Biochemist: The target is a type II toxin-antitoxin system VapC family toxin from Puniceicoccales.

Target sequence: MGGLRYLLDTSVYSQRLRRKPHPGVVQRWSEAGDASFAISIICEAEVLYGLEKKGTDRLWAEYRGFLQNKLVVLPLDRKVIEIYAKTKAEMQSNGHTVGEFDLLIAVTALANQLTLATLNVRDFSKVPDLQVEDWS

Starting antibody Fv: VH: EVQLVESGGGLVQPGGSLRLSCATSGYISSNYYTHWVRQAPGKGLEWVASIRGDGSSINYNQRFKGRFTISLDKSKRTAYLQMNSLRAEDTAVYYCASGRYLVLHYWGQGTLVTVSS VL: DIQMTQSPSSLSASVGDRVTITCRASQSVIFMGRNLLHWYQQKPGKAPKVLISYADDLESGVPSRFSGSGSGTDFTLTISSLQPEDFATYYCQHNLNMVTTFGQGTKVEIK

A model of the two together, with the target as the first chain:
Amino acid sequence: MGGLRYLLDTSVYSQRLRRKPHPGVVQRWSEAGDASFAISIICEAEVLYGLEKKGTDRLWAEYRGFLQNKLVVLPLDRKVIEIYAKTKAEMQSNGHTVGEFDLLIAVTALANQLTLATLNVRDFSKVPDLQVEDWS
Amino acid sequence: EVQLVESGGGLVQPGGSLRLSCATSGYISSNYYTHWVRQAPGKGLEWVASIRGDGSSINYNQRFKGRFTISLDKSKRTAYLQMNSLRAEDTAVYYCASGRYLVLHYWGQGTLVTVSS
Amino acid sequence: DIQMTQSPSSLSASVGDRVTITCRASQSVIFMGRNLLHWYQQKPGKAPKVLISYADDLESGVPSRFSGSGSGTDFTLTISSLQPEDFATYYCQHNLNMVTTFGQGTKVEIK
Repeated sequence: MGGLRYLLDTSVYSQRLRRKPHPGVVQRWSEAGDASFAISIICEAEVLYGLEKKGTDRLWAEYRGFLQNKLVVLPLDRKVIEIYAKTKAEMQSNGHTVGEFDLLIAVTALANQLTLATLNVRDFSKVPDLQVEDWS
Repeated sequence: EVQLVESGGGLVQPGGSLRLSCATSGYISSNYYTHWVRQAPGKGLEWVASIRGDGSSINYNQRFKGRFTISLDKSKRTAYLQMNSLRAEDTAVYYCASGRYLVLHYWGQGTLVTVSS
Repeated sequence: DIQMTQSPSSLSASVGDRVTITCRASQSVIFMGRNLLHWYQQKPGKAPKVLISYADDLESGVPSRFSGSGSGTDFTLTISSLQPEDFATYYCQHNLNMVTTFGQGTKVEIK
């Protein structure tokens, strides 16, 4: 019963649906356990979009069995949105950009004092004050 | 080329203590694990402990009941195995090994620990 | 605790023979769809060397005559045509739940 430690980005979260998940994700997930993880509501939206676009009956069953309602889902509440606005302005003044969904996921981690777990560390390298862990 | 070199083995009396070192040369990332694995003469491999390169995960074989402690000095790129309350059955070659995802890709040559009156 | 049992404990074979070694776990070693089961070779007086990870993934630099198969509790290491350098002891290993356990080993000897 540990408290939350990690926010999983979509690259990590979606591994649960892969036939051959990335071994780094398998290892860290086993080590830390479900109780340590949260996702952003944006991350869940991305997975649901993927299922609506290309989901088979089997993939939907796997989502419902292994992912749906299994992890804490953090909302885009007022605190997250305020940090988003501040962070985006700071990054733009420094000439940096990141995709909007990735930024919303990143600032959800900041607002909740979580380490972002990802397979795509470079996507998040320019986000100020973000703690990022490479699960590859 | 990654190389691991164990040191600190030798003869010790029952009840004694010994600290083994595992020095790493070459490229190794902080998300690798370092392991201690032992092999008694003529016997198979027995895992002792593992530690992640960033220190965030430490795991032990429960058979040693807290007598052995693994640790890491990141600045020296050296892992240690502190062995206390040694017994004759702890006599073995002690290997350090390293790799990602608890797969043991790199191994040292081993260091012999003999526990004898 | 997961027990790992290899069969046979030893075997004799000639160069060119097809050799199979089995490893049985007392419970499934699958986590997130991956078999957390690996194979090692150890020659006398030397440290072990990993051959195969995750049941069937051949490690870099390992000859293609080595292959692994199986899932869950039952696993096989196959050497399709035994070479002089393959006479060694072979170990399976699991790492489920962050616990590492080796099988007792299988010694492959020259006939």

Structural biologist: Every structure and binding outcome here comes from prediction, and none from measurement.

Biochemist: Numbering sequentially along the antibody's heavy (H:) and light (L:) chains, H:R52 lies against target R28, and H:S57 hydrogen-bonds to target E31. Is H:R52Y + H:S57L a help, a hindrance or neither?

Structural biologist: A large predicted hindrance. No reliable complex emerges. Leucine cannot replace serine's hydrogen bond, but either mutation could be responsible.

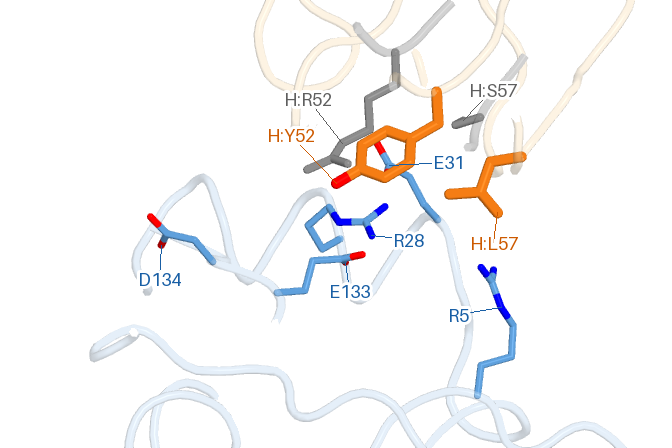
H:R52Y + H:S57L near target R28 and E31, with old side chains gray, new ones orange and target residues blue. Dashes in these pictures mark polar contacts in a single prediction; some don't hold up in repeat predictions, and the text doesn't count them.

Biochemist: What does H:S57H alone, at that CDR-H2 contact with E31, do to affinity?

Structural biologist: It raises predicted affinity, and this mutant becomes the parent sequence. Histidine rests against E31, H:R52 gains a salt bridge to E31, and the H:N31 backbone hydrogen-bonds to target Q27. Those neighboring gains probably outweigh serine's lost bond.

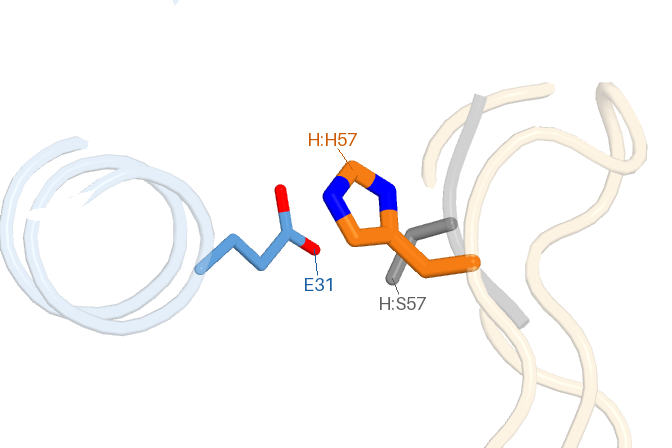
H:S57H beside target E31.

Biochemist: H:Y33 touches Q27 and hydrogen-bonds to E31, while L:M32 meets target R16, V26 and W29. Does H:Y33L + L:M32I damage the interface?

Structural biologist: No, binding is predicted to benefit, so both carry forward. H:L33 only grazes Q27 and E31, L:I32 contacts target R16, P21 and W29, and H:H57 bonds to the E31 backbone. Branched isoleucine may suit that largely nonpolar patch, though neither mutation is isolated.

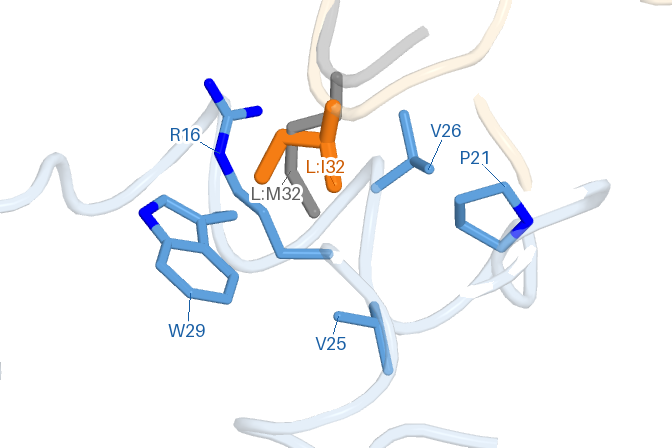
L:M32I among target R16, P21, V26 and W29.

Biochemist: In CDR-H3, H:L102 leans on Q27. Does H:L102F bind more or less avidly than the parent sequence?

Structural biologist: Far less avidly, by prediction. Phenylalanine hardly reaches Q27, neighboring H:Y101 shifts its contacts, and the hydrogen bonds from H:N31 to Q27 and H:H57 to E31 disappear. The ring seems to fit poorly.

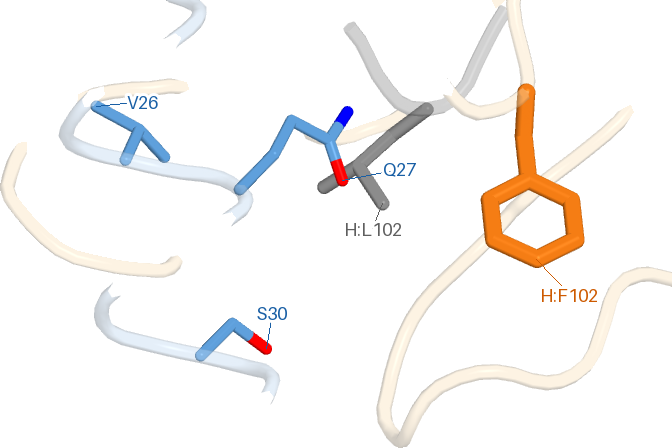
H:L102F near target V26, Q27 and S30.

Biochemist: What is your verdict on H:H57N + H:L102Q, replacing the histidine bonded to E31's backbone and the leucine against Q27?

Structural biologist: A major hindrance in the model. Both replacements still touch their partners, but position 57 loses its hydrogen bond. That loss, or added polarity at 102, may explain it.

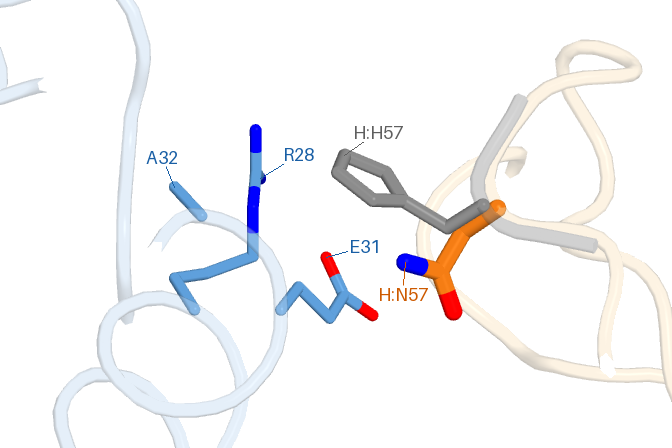
H:H57N near target R28, E31 and A32.

Biochemist: H:R52 pairs with E31 but also lies against positively charged R28. How does H:R52L affect affinity?

Structural biologist: Computed affinity drops sharply. Leucine touches E31 but cannot form a salt bridge, suggesting that this attraction is worth more than relief from repulsion by R28.

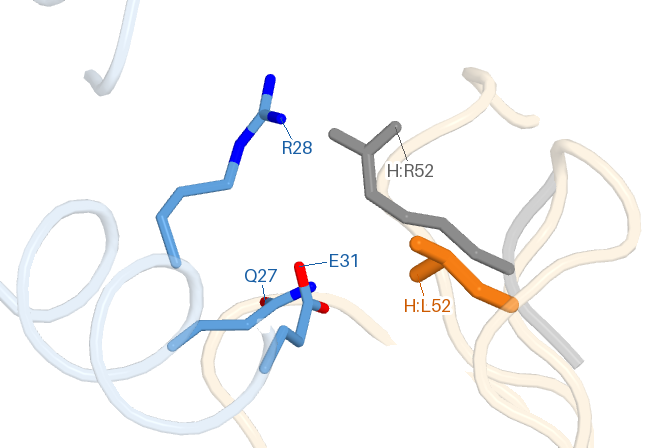
H:R52L near target Q27, R28 and E31.

Biochemist: H:H57 bonds to the E31 backbone, and L:L36 just brushes target V26 and S30. Does H:H57R + L:L36R harm the interface?

Structural biologist: Yes, predicted binding suffers badly, with no dependable placement of the antibody. Two long, positive side chains may be hard to accommodate on this arginine-bearing surface, though I cannot separate their effects.

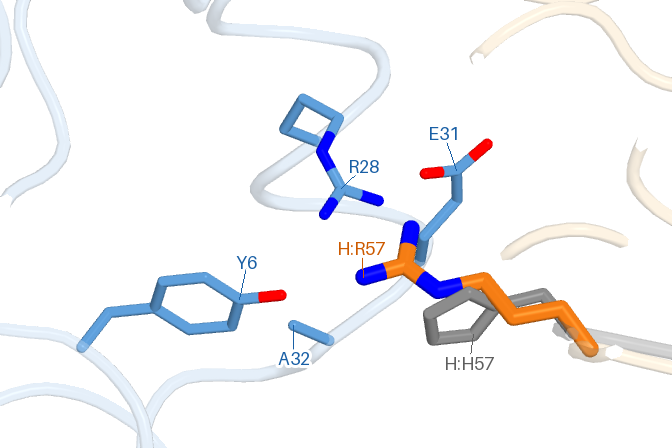
H:H57R, overlaid on the parent sequence's pose, near target R28, E31 and A32.

Biochemist: H:L102 contacts Q27, while L:R34 touches target K20, P21 and V26 and bonds to the P21 backbone. Is H:L102R + L:R34M more or less avid?

Structural biologist: Much less avid, the prediction says, and the binding arrangement is uncertain. Putting a charge at 102 is a plausible cause, but no trustworthy contacts confirm it.

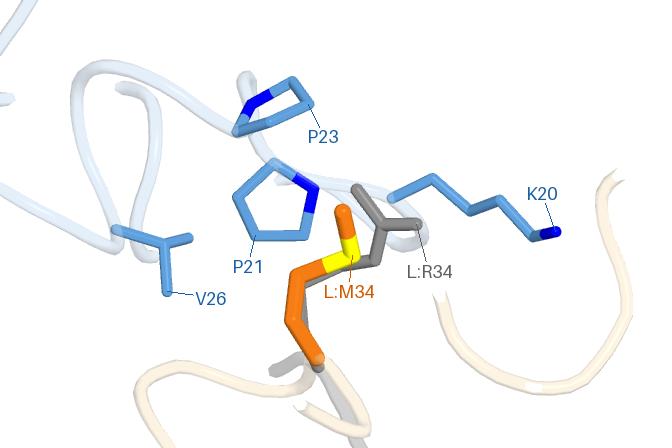
L:R34M near target K20, P21 and V26.

Biochemist: H:L33 skims Q27 and E31. H:Y101 covers target H22, P23, G24 and S136, and its backbone bonds to Q27. Does H:L33E + H:Y101I help or hinder?

Structural biologist: It is expected to hinder greatly, and no convincing complex forms. Glutamate could repel E31, and isoleucine lacks tyrosine's broad ring, so either might contribute.

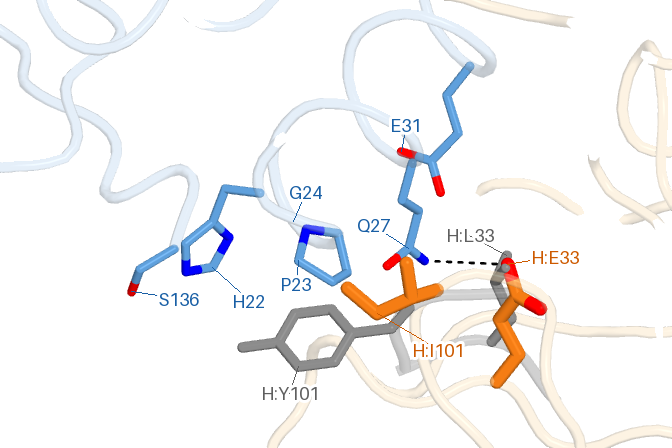
H:L33E + H:Y101I near target H22, P23, G24, Q27, E31 and S136.

Biochemist: In CDR-L1, L:F31 rests on W29 and S30, and L:R34 spans K20, P21 and V26. What does L:F31L + L:R34A do to affinity?

Structural biologist: Modelled affinity rises, and both join the parent sequence. Leucine keeps W29 and S30, alanine keeps P21 and V26, and L:I32 reaches V26. The bonds to the P21 and E31 backbones go. Less bulk, or less positive charge beside K20, may compensate, but the credit cannot be divided.

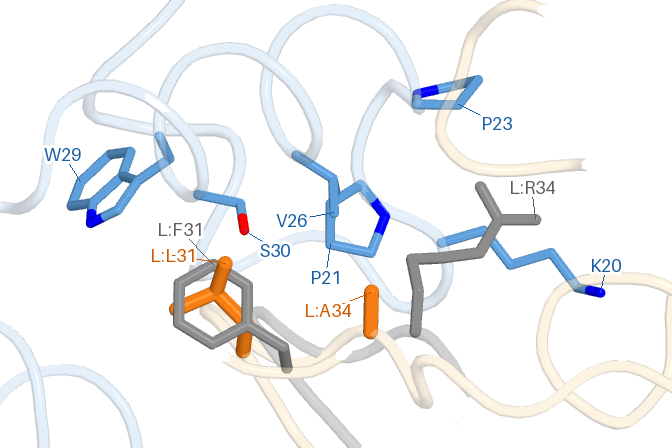
L:F31L + L:R34A near target K20, P21, V26, W29 and S30.

Biochemist: H:L102 meets Q27, and L:Y54 in CDR-L2 lies against P23. Is H:L102I + L:Y54P damaging?

Structural biologist: Yes, severely, according to the model. Isoleucine still touches Q27, but proline makes no lasting target contact. Losing the ring against P23 probably matters, and proline may also distort the loop.

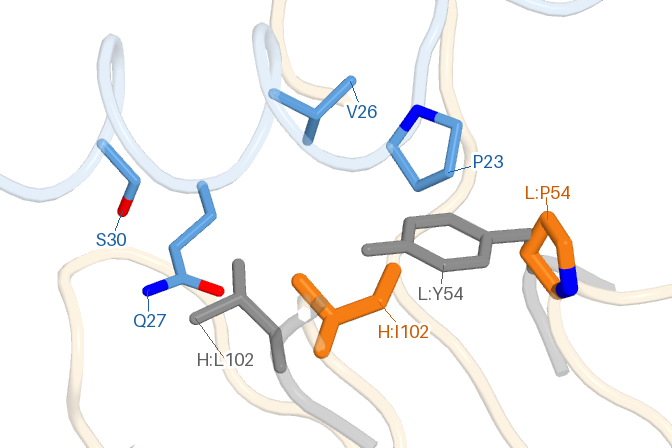
H:L102I + L:Y54P near target P23, V26 and Q27.

Biochemist: L:I32 touches R16, V26 and W29, and L:A34 touches P21 and V26. Does L:I32M + L:A34F bind more or less avidly?

Structural biologist: The prediction is far less avidly. Methionine loses V26, while phenylalanine reaches only the residues alanine already did. The added bulk may hold the loop in a poorer position.

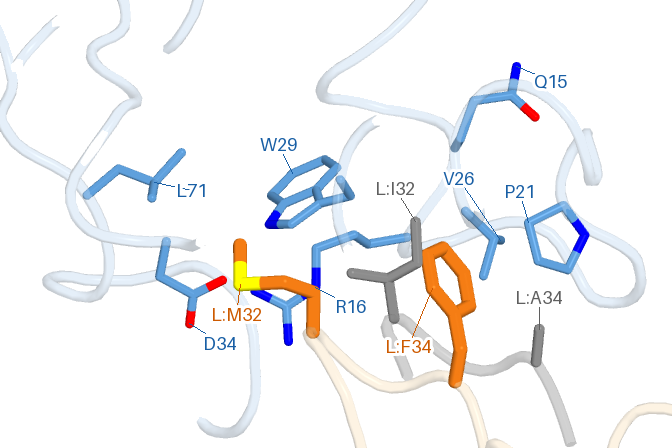
L:I32M + L:A34F near target R16, P21, V26 and W29.

Biochemist: H:R52 bridges to E31 close to R28, and L:L31 contacts W29 and S30. How do you judge H:R52E + L:L31I?

Structural biologist: A large computed hindrance. Glutamate pairs with R28 instead, isoleucine trades W29 for V26, and the H:N31 bond to Q27 is lost. The new salt bridge apparently cannot offset the combined losses.

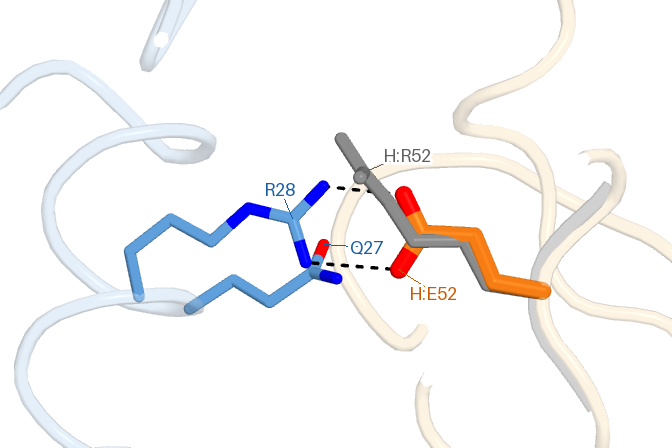
H:R52E near target Q27 and R28, with the parent sequence overlaid on the mutant's pose.

Biochemist: What happens to affinity with L:Y54N alone, replacing the ring against P23?

Structural biologist: It falls in the prediction. Asparagine has no persistent target contact. Aromatic rings sit well against proline, and both replacements at 54 forfeit that contact, which likely explains the decline.

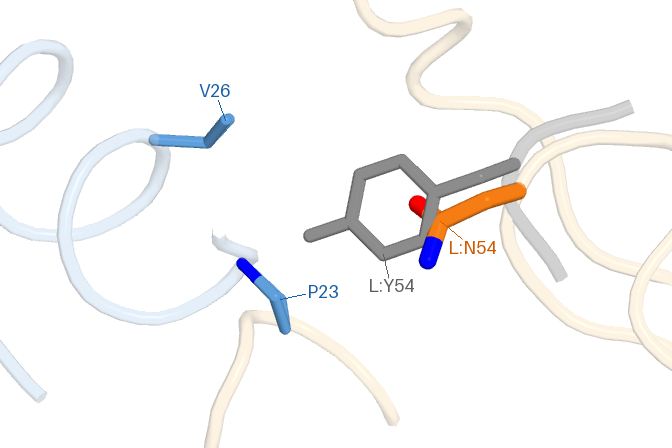
L:Y54N near target P23 and V26.

Biochemist: H:R52 forms a salt bridge with E31, and L:D56 forms one with K20. Does H:R52Y + L:D56G weaken the interface?

Structural biologist: Yes, predicted binding suffers. Tyrosine hydrogen-bonds to Q27 and E31, while glycine loses touch with the target. Neutral hydrogen bonds probably cannot make up for two lost salt bridges.

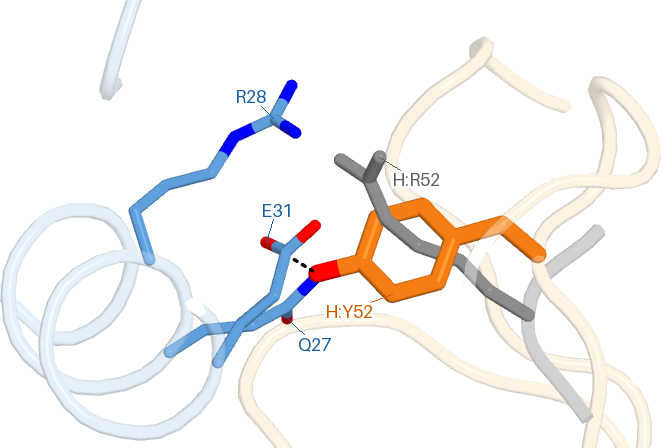
H:R52Y near target Q27, R28 and E31.

Biochemist: Which design comes out best overall?

Structural biologist: The one carrying H:Y33L + H:S57H + L:F31L + L:M32I + L:R34A. It is predicted to bind far better than the starting antibody, through a confidently modelled interface.

Final sequence: VH: EVQLVESGGGLVQPGGSLRLSCATSGYISSNYLTHWVRQAPGKGLEWVASIRGDGSHINYNQRFKGRFTISLDKSKRTAYLQMNSLRAEDTAVYYCASGRYLVLHYWGQGTLVTVSS VL: DIQMTQSPSSLSASVGDRVTITCRASQSVILIGANLLHWYQQKPGKAPKVLISYADDLESGVPSRFSGSGSGTDFTLTISSLQPEDFATYYCQHNLNMVTTFGQGTKVEIK

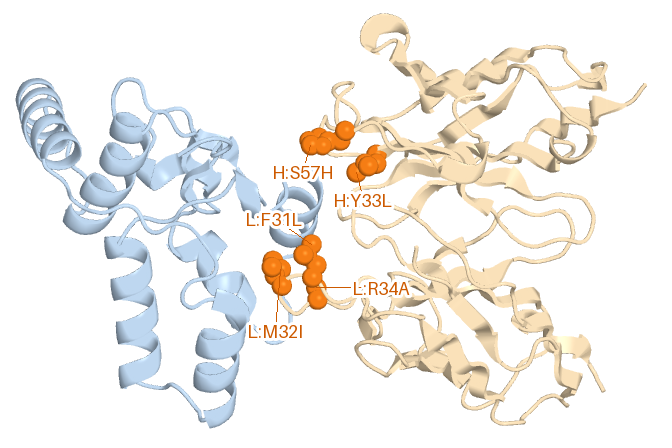
The final complex, with the target pale blue, the antibody pale orange and side chains that differ from the start as orange spheres.

Biochemist: So what does this target want from a binder?

Structural biologist: The predictions favor a binder that covers the target's helix from P23 to E31 and the loop before it. At E31, they favor arginine at H:52 for the salt bridge, despite nearby R28, with histidine at H:57. Around P23, they favor the aromatic rings of L:Y54 and H:Y101, although the latter changes only in a double mutant. Q27 takes leucine at H:102 and backbone hydrogen bonds from H:N31 and H:Y101.

On the light chain, modest aliphatic side chains, L:L31, L:I32, L:A34 and L:L36, suit the patch formed by P21, V26 and W29, while acidic L:D56 and L:D57 pair with K20.

The predictions argue against giving up H:R52, putting phenylalanine at H:102 or removing the ring at L:54. More tentatively, since the evidence comes from paired mutations, they also disfavor extra bulk in CDR-L1 and new charges at H:33, H:57, H:102 or L:36.